# Fitting a nanobody to a glyoxalase-like domain

An arginine, followed closely by two prolines, marks a loop on a glyoxalase-like domain protein from Alphaproteobacteria. This loop, a neighbouring helix and a second loop form the site where a nanobody is modelled.

Target sequence: MLKGAVLYAKSLENLTQFYLQIGGQITDERKGEFSAITNRGSELIILQAPSEIASQIVINDPPAIRSATPLKLILETSSIEDTLHEILKFGGRPVPGAKLWKFRQYLVQDIVDPEGNVVQLWQSE

Starting nanobody: QVKLQQSGGGLVQPGGSLRLSCAASESITLDYLVGWYRQAPGNQRELVATISSDGRALYADSVKGRFTISRDNAKNTVYLQMNNLEPGDTAVYYCNLEILQETGSVDSYWGQGTQVTVSS

Structure prediction before any mutation:
């Protein structure tokens, strides 16, 4: 069904580091262009935004949350608690008001990446 | 509009302790994400501690084991207890409340900042 997802980055390096530290593994990369990261079989392609677009992107401090986007990436983790501790190091934070909740056989937690994208952490029960 | 009034900063010697307070003008509901940020001169603001609506606290590695974030919803106040302070902790500290509204918008409220200076 889905091969993976593409995520455009203002800073390829910052987003790549974030996703590696929360359980991703690099499968391919080209400096300044892209990182391919796997998480439990699916692939996330982080692409450096073209320079004219990247120069116009403003990442606030802290990053504004892109809560209106009708799409969330899902990343599997063996421990939401451990992952939550890691995201602060790399510019992430929990989504305000988001609680740990259950969907099917998973515990789910919404988080924000360093550029404000909302992502779901899924932990098998 | 939620207004945040900070207190509790100051000058302290290395190894000392301070407790920062942040009083909200309105009730702090369980849905707020509470954060403490700090900014040293010339640096970007960094998140040092956060406490989520279900009471889970998260800390930056640089402060873990030394700082404790808490909230007292009955007093509409959030706290940062800072122990074993080091010169590298010198910064302006800001409290932050964020809430995701039903409309999908995110509201973010900041305190005025409190200077913490760690110097012998």
């Amino acid at each position: 069904m889905l091969k993976g997802a593409v995520l455009y980055a203002k800073s390829l390096e910052n987003l790549t580091q974030f996703y590696l530290q929360i359980g991703g593994q690099i499968t391919d990369e080209r400096k300044g262009e892209f990182s391919a990261i796997t998480n439990r079989g699916s692939e996330l392609i982080i692409l450096q935004a073209p320079s004219e677009i990247a120069s116009q992107i403003v990442i606030n401090d802290p990053p504004a949350i892109r809560s209106a986007t009708p799409l969330k990436l899902i990343l599997e983790t063996s421990s939401i608690e451990d992952t939550l501790h890691e995201i602060l190091k790399f510019g992430g934070r929990p989504v305000p008001g988001a609680k740990l909740w259950k969907f099917r056989q998973y515990l789910v937690q919404d988080i924000v990446d360093p550029e404000g994208n909302v992502v779901q952490l899924w932990q098998s029960e | 509009q939620v207004k945040l009034q900070q207190s509790g900063g100051g000058l302290v010697q290395p190894g000392g302790s301070l407790r920062l307070s942040c009083a909200a003008s309105e009730s702090i509901t369980l849905d707020y994400l509470v954060g403490w940020y700090r900014q040293a001169p010339g640096n970007q603001r960094e998140l040092v501690a956060t406490i989520s609506s279900d009471g889970r606290a998260l800390y930056a590695d640089s402060v873990k084991g030394r700082f404790t974030i808490s909230r007292d919803n009955a007093k509409n106040t959030v706290y940062l207890q800072m122990n074993n302070l080091e010169p590298g902790d010198t910064a302006v500290y800001y409290c932050n409340l964020e809430i995701l509204q039903e409309t999908g918008s995110v509201d973010s409220y900041w305190g005025q900042g409190t200077q913490v200076t760690v110097s012998s």

Every structure here is computer-generated, and every effect on binding is predicted from those models rather than measured. Numbering runs sequentially along each chain, with no antibody scheme. Mutations are always in the nanobody, and each trial is compared with the parent, the best design so far.

## CDR3 and the arginine loop

Trial 1 is Glu98→Ala. This CDR3 glutamate forms a salt bridge with target Arg93 and rests against target Pro96. The result is a predicted loss. The model cannot place the variant reliably, so its contacts are unknown, but alanine has neither the charge nor the reach to pair with an arginine.

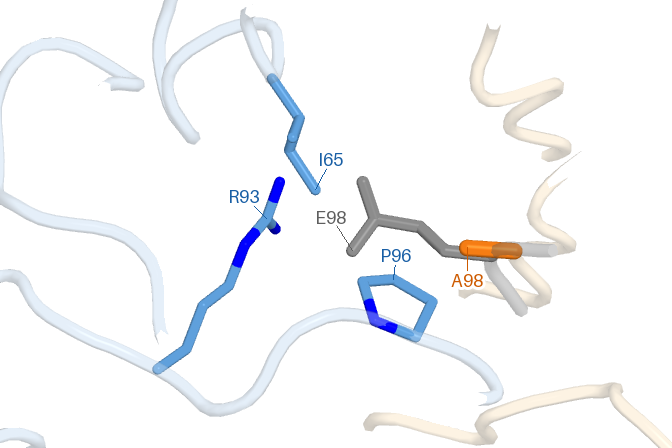
Glu98→Ala near target Ile65, Arg93 and Pro96, with the old side chain gray, the new one orange and target residues blue. The close-ups each come from a single predicted structure, whose polar contacts are dashed; some don't hold up in repeat predictions, and the text doesn't count them.

## CDR2 along the strand and helix

In trial 2, Arg56→Gln replaces a CDR2 residue that hydrogen-bonds to Gln109 on a target strand. The mutation is expected to help and is carried forward. Glutamine only grazes target Leu84 and Gln109, while nanobody Asp31 gains contact with target Gly97 and a salt bridge to target Lys99. The benefit may come from this adjustment in CDR1 more than from glutamine itself.

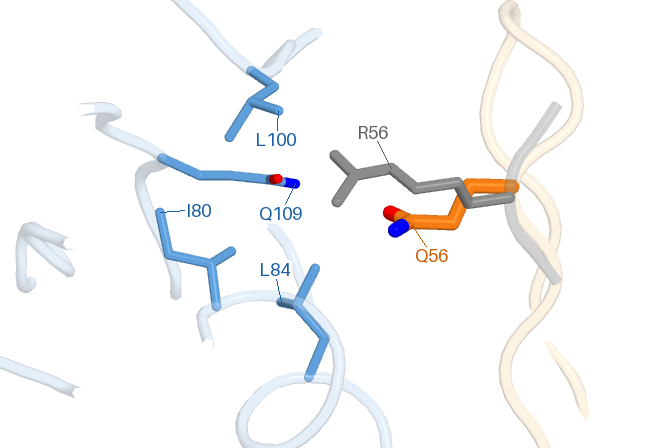
Arg56→Gln with target Ile80, Leu84, Leu100 and Gln109.

Trial 3, Leu58→Ser, changes a CDR2 side chain lying against the target's helix residues Leu84, His85 and Leu88, as well as its Pro94. A large predicted gain makes this the parent. Serine touches the helix only lightly, but the nanobody's Tyr59 backbone now hydrogen-bonds to target His85, its Lys64 meets the same histidine, and its Asn96 reaches target Pro62. A small side chain probably lets the neighbours settle closer: a hydrophobic contact can cost more than it provides.

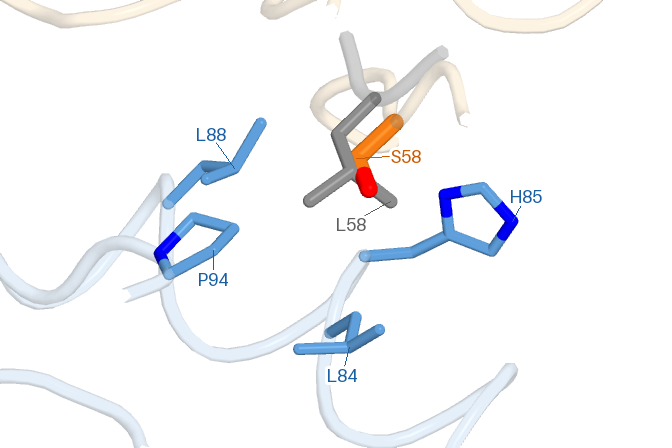
Leu58→Ser with target Leu84, His85, Leu88 and Pro94.

## CDR3 and its neighbours

Trial 4 tests Glu98→Gly, at the residue that pairs with target Arg93 and touches target Pro96. The predicted loss is large. As with alanine, no dependable placement emerges. Both mutations remove the carboxylate, which suggests that the salt bridge helps locate the nanobody, and glycine may also loosen CDR3.

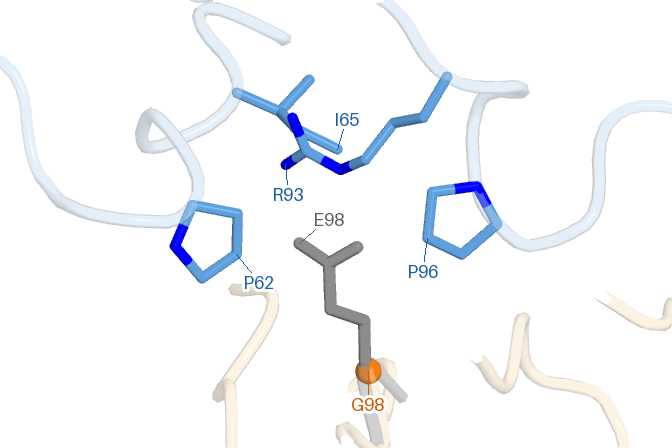
Glu98→Gly laid onto the parent's pose, with target Pro62, Ile65, Arg93 and Pro96.

Ser105→Asp, in trial 5, alters a CDR3 residue with no lasting target contact. It brings a predicted gain and is kept. Aspartate makes no lasting contact either, so the contacts do not explain the result.

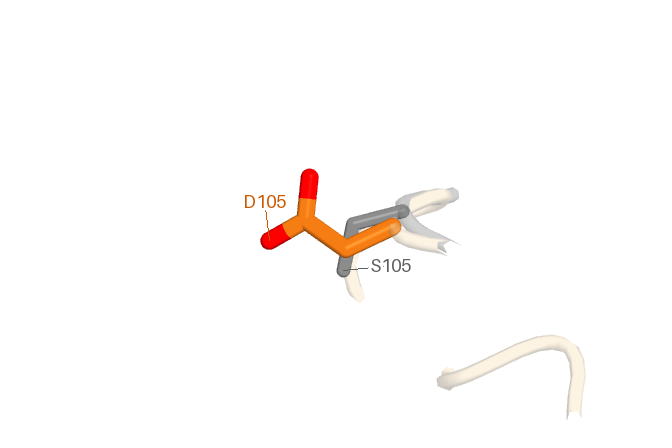
Ser105→Asp, with no target residue close enough to be drawn.

Trial 6 combines Asp31→Glu + Ser58→Thr + Glu98→Tyr. In the parent, Asp31 meets target Gly97 and Lys99, Ser58 meets target His85, and Glu98 lies against target Pro62 and Pro96 while pairing with Arg93. The set is expected to hurt badly. The nanobody adopts a different pose: Glu31 brushes target His85, Thr58 has no stable partner, and Tyr98 hydrogen-bonds to target Arg93 and touches Pro94. Losing both salt bridges is a plausible cause, though no single mutation can be blamed.

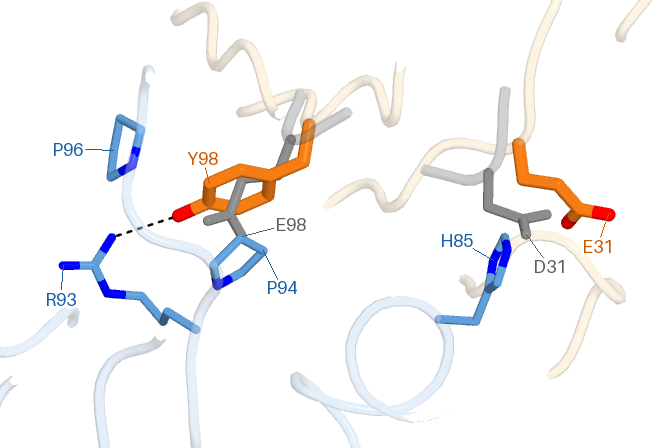
Glu98→Tyr and Asp31→Glu, with the parent laid onto the new pose and target His85, Arg93, Pro94 and Pro96 drawn.

## CDR1 and CDR2 over the arginine loop

Trial 7 makes Leu30→Gly + Ser52→Leu + Gln56→Arg. Leu30 and Ser52 have no regular target partners, while Gln56 by now hydrogen-bonds to target Gln109. Together the mutations are expected to help, and all are carried forward.

Gly30 stays out of contact, but Leu52 covers target Pro94 and Gly97. Arg56 bonds to target Gln109 and the backbone of target Ala98, and nanobody Tyr32 gains a backbone-to-backbone hydrogen bond with target Gly97. A closer grip on the loop probably accounts for the gain, although the credit cannot be divided. Arginine's return suggests that the value of a residue at position 56 depends on its surroundings.

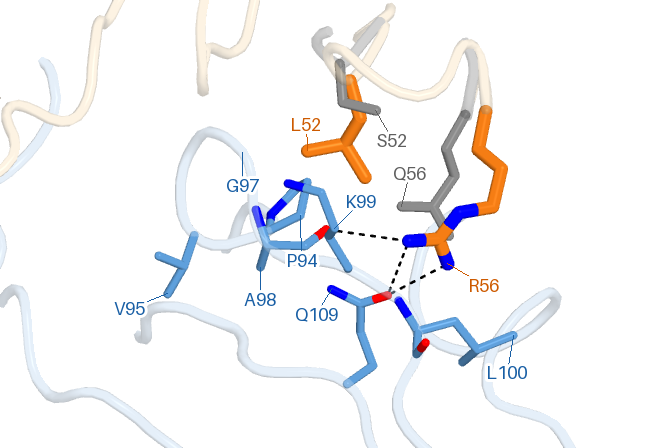
Gln56→Arg and Ser52→Leu with target Pro94, Val95, Gly97, Ala98, Lys99, Leu100 and Gln109.

Trial 8 is Asp54→Phe + Ser58→Gly + Tyr59→Gln, all in CDR2. Asp54 skims target Ala98 and Lys99, Ser58 rests on target Leu84 and His85, and the Tyr59 backbone bonds to that histidine. A large predicted loss follows. Phe54 lies against target Ala98 and Lys99, Gly58 makes only faint helix contact, and Gln59 keeps the backbone bond. Nanobody Asp61 gains a salt bridge to target Lys89, but Arg56 loses its bond to target Ala98. Removing an acid near a lysine and making CDR2 more flexible could both contribute.

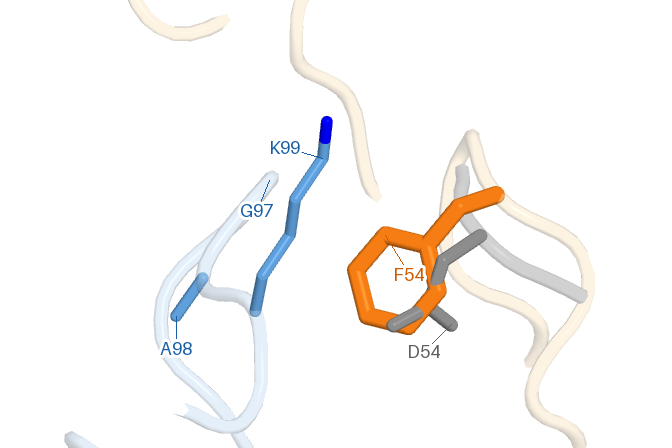
Asp54→Phe with target Gly97, Ala98 and Lys99.

## The proline contacts

Trial 9, Asn96→Asp, puts a charge on a CDR3 residue that touches target Pro62. Predicted binding is essentially unchanged, and the parent stays. Aspartate keeps the contact, which suggests that shape matters more than charge here.

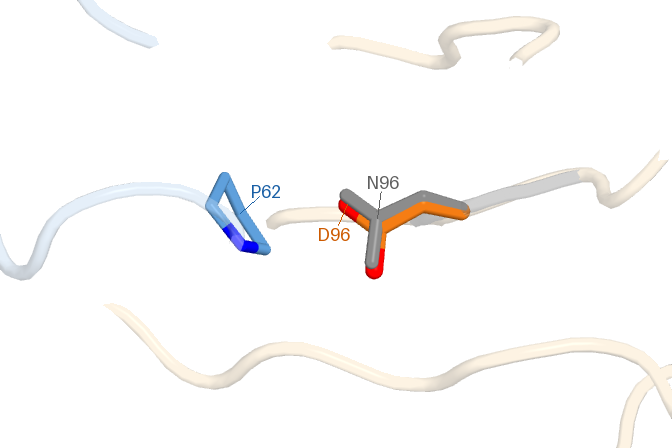
Asn96→Asp beside target Pro62.

In trial 10 the mutations are Leu33→Asp + Glu98→Trp + Leu100→Phe. Leu33 of CDR1 covers target Arg93, Pro94 and Pro96. Glu98 holds its salt bridge and proline contacts, and nanobody Leu100 just reaches target Pro96. This combination is expected to hurt severely. The model finds no convincing arrangement for the complex. Placing a charge against prolines while swapping the arginine's partner for a bulky ring probably undermines the centre of the interface.

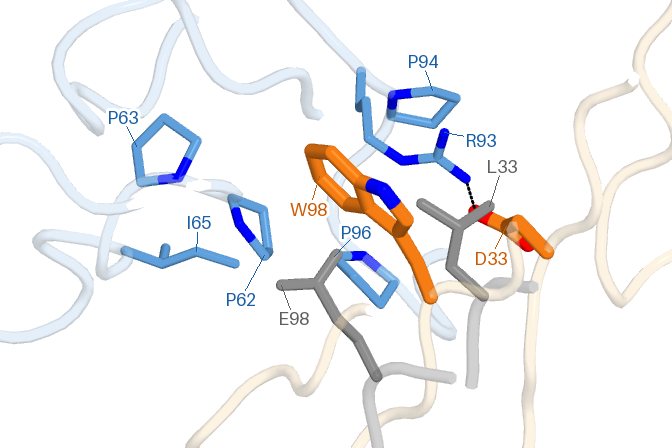
Glu98→Trp and Leu33→Asp with target Pro62, Pro63, Ile65, Arg93, Pro94 and Pro96.

Trial 11 introduces Tyr32→Phe + Leu33→Tyr + Gly104→Phe. The backbones of Tyr32 and Gly104 bond to target Gly97 and Ser67 respectively, and Leu33 covers the target's arginine loop. The outcome is a large predicted loss. All the new residues retain those contacts, and Arg56 gains one with target Leu100. However, nanobody Arg45 loses a salt bridge with target Asp61, and Asn96 and Glu98 leave target Pro62. Added bulk may lever the nanobody away from this second loop.

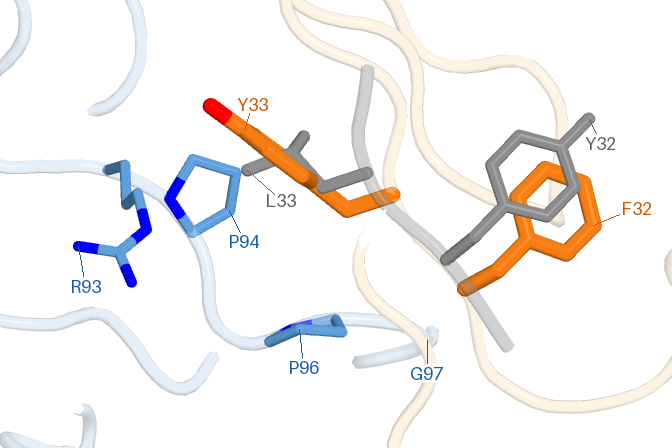
Leu33→Tyr and Tyr32→Phe with target Arg93, Pro94, Pro96 and Gly97.

Trial 12 makes Leu33→Gly alone, removing the side chain over target Arg93, Pro94 and Pro96. It is expected to hurt. Glycine only skims target Pro96 and Gly97. The nanobody's Leu47, Thr50 and Arg56 pick up target Arg93, Pro94 and Leu100 respectively, but its Glu98 leaves target Pro62 and its Trp110 releases target Asp61. Leucine seems to fill a space that sets how the whole nanobody sits.

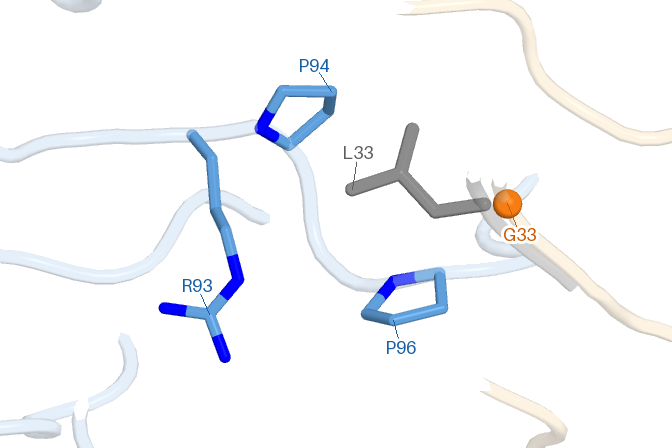
Leu33→Gly with target Arg93, Pro94 and Pro96.

Trial 13 joins Leu33→Asp + Ser58→Thr + Tyr59→Arg, changing the leucine over the target's arginine loop, the serine against its Leu84 and His85, and the tyrosine bonded to His85. The predicted loss is large. Asp33 touches target Pro96 and bonds to the Gly97 backbone, but nanobody Asp31 and Tyr32 lose that glycine. Thr58 retains only target His85, Arg59 lacks the backbone bond, and Thr50 leaves target Leu88. Nanobody Asp61 pairs with target Lys89 but also approaches the like-charged Glu86. The damage appears to be spread over both loop and helix.

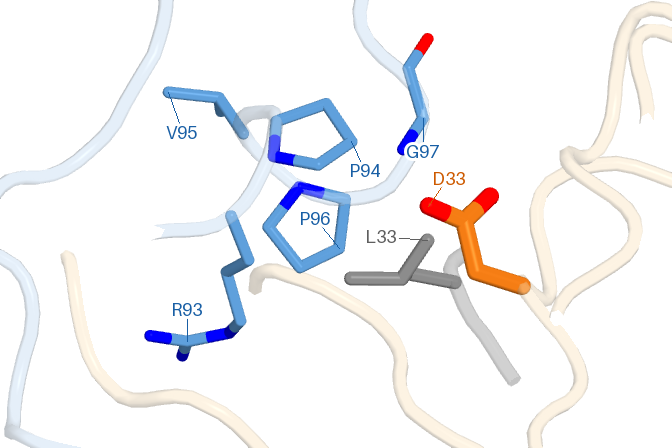
Leu33→Asp with target Arg93, Pro94, Val95, Pro96 and Gly97.

Ser108→Asn, in trial 14, enlarges a CDR3 residue in slight contact with target Pro62. The prediction hardly moves, so the parent is retained. Asparagine sits more fully against the proline, but a polar amide probably gains little from that nonpolar ring.

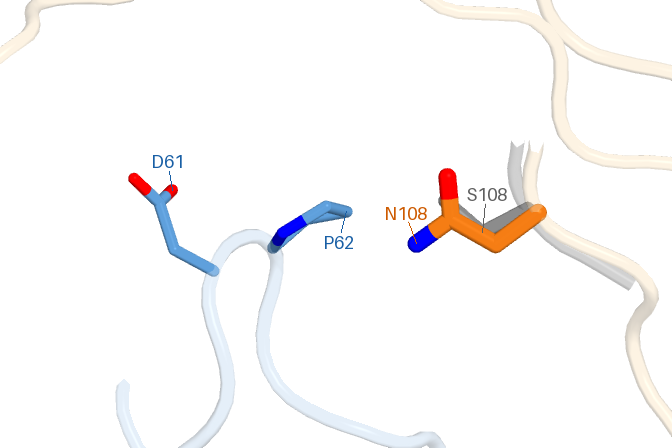
Ser108→Asn with target Asp61 and Pro62.

## CDR2 at the helix

Trial 15 is Tyr59→His, where the nanobody backbone bonds to target His85. It is expected neither to help nor to hurt, and is not kept. The bond survives, as a backbone bond can when the side chain changes. Nanobody Thr50 and Val106 lose target Leu88 and Ile65 respectively, at no evident cost.

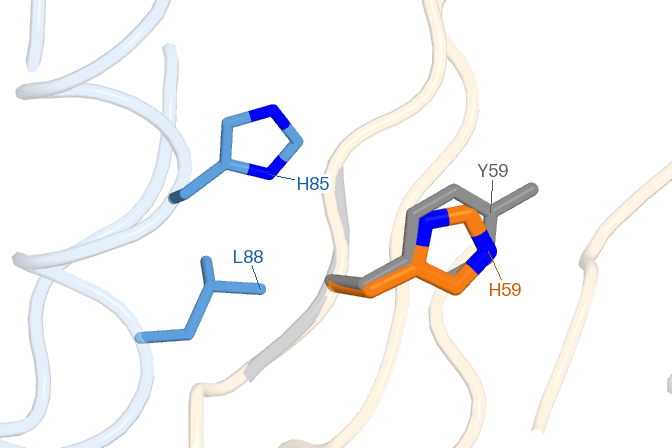
Tyr59→His with target His85 and Leu88.

Trial 16 makes Leu52→Ser + Ser58→Phe + Gln101→Lys. Leu52 covers target Pro94 and Gly97, Ser58 meets target Leu84 and His85, and Gln101 has no persistent partner. The set gives a predicted loss. Phe58 spreads over target Glu81, Leu84, His85 and Pro94, while Ser52 and Lys101 make no stable contact. The nanobody's Tyr32 and Arg56 lose their bonds to the target backbone, and its Val106 leaves target Ile65. Bulk at the helix and lost cover on the loop may both be responsible.

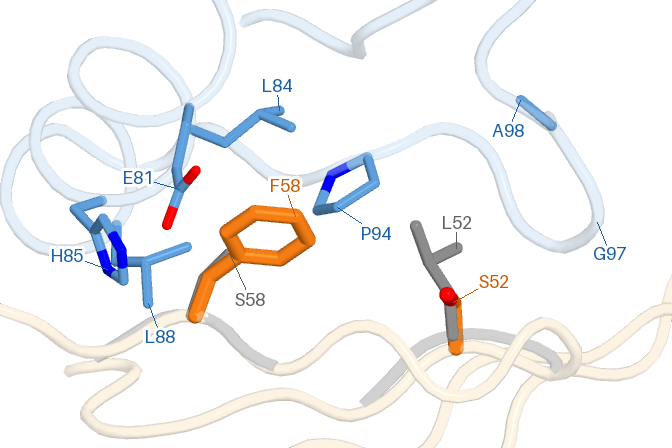
Ser58→Phe and Leu52→Ser with target Glu81, Leu84, His85, Leu88, Pro94, Gly97 and Ala98.

## What the target wants

The best design is the one from trial 7, carrying Leu30→Gly + Ser52→Leu + Leu58→Ser + Ser105→Asp relative to the start. It shows a large predicted gain over that start, and its interface is modelled with confidence.

Final nanobody: QVKLQQSGGGLVQPGGSLRLSCAASESITGDYLVGWYRQAPGNQRELVATILSDGRASYADSVKGRFTISRDNAKNTVYLQMNNLEPGDTAVYYCNLEILQETGDVDSYWGQGTQVTVSS

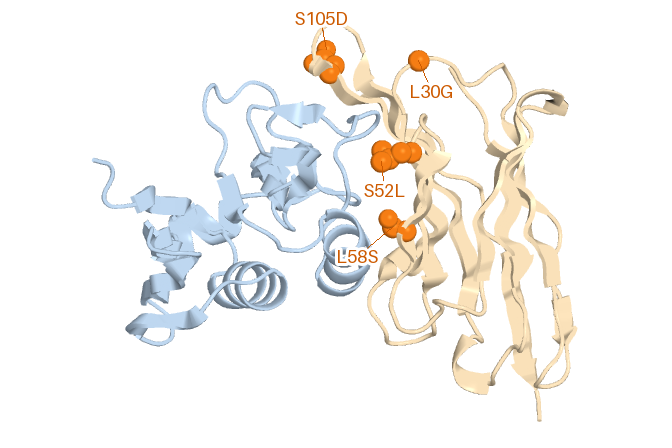
The final complex, with the target pale blue, the nanobody pale orange and side chains that differ from the start as orange spheres.

At the arginine loop, the predictions favor glutamate at nanobody position 98 to pair with target Arg93, and a medium-sized hydrophobic residue, leucine, at 33 over the prolines. Leu52 and Arg56 extend this grip, though they are supported only as part of a combination, and Asp31 supplies an acid for target Lys99.

At the helix, they favor a small serine at 58, with the backbone of 59 bonded to target His85. At the second loop, they favor keeping nanobody Arg45 and Trp110 against target Asp61 and Pro62. Nanobody positions 59, 96 and 108 tolerate the modest changes tried, and the benefit of Asp105 remains unexplained.

The predictions argue against replacing Glu98, stripping or charging position 33, and crowding position 58. Extra contact at one residue is a poor trade when its neighbours lose their hold.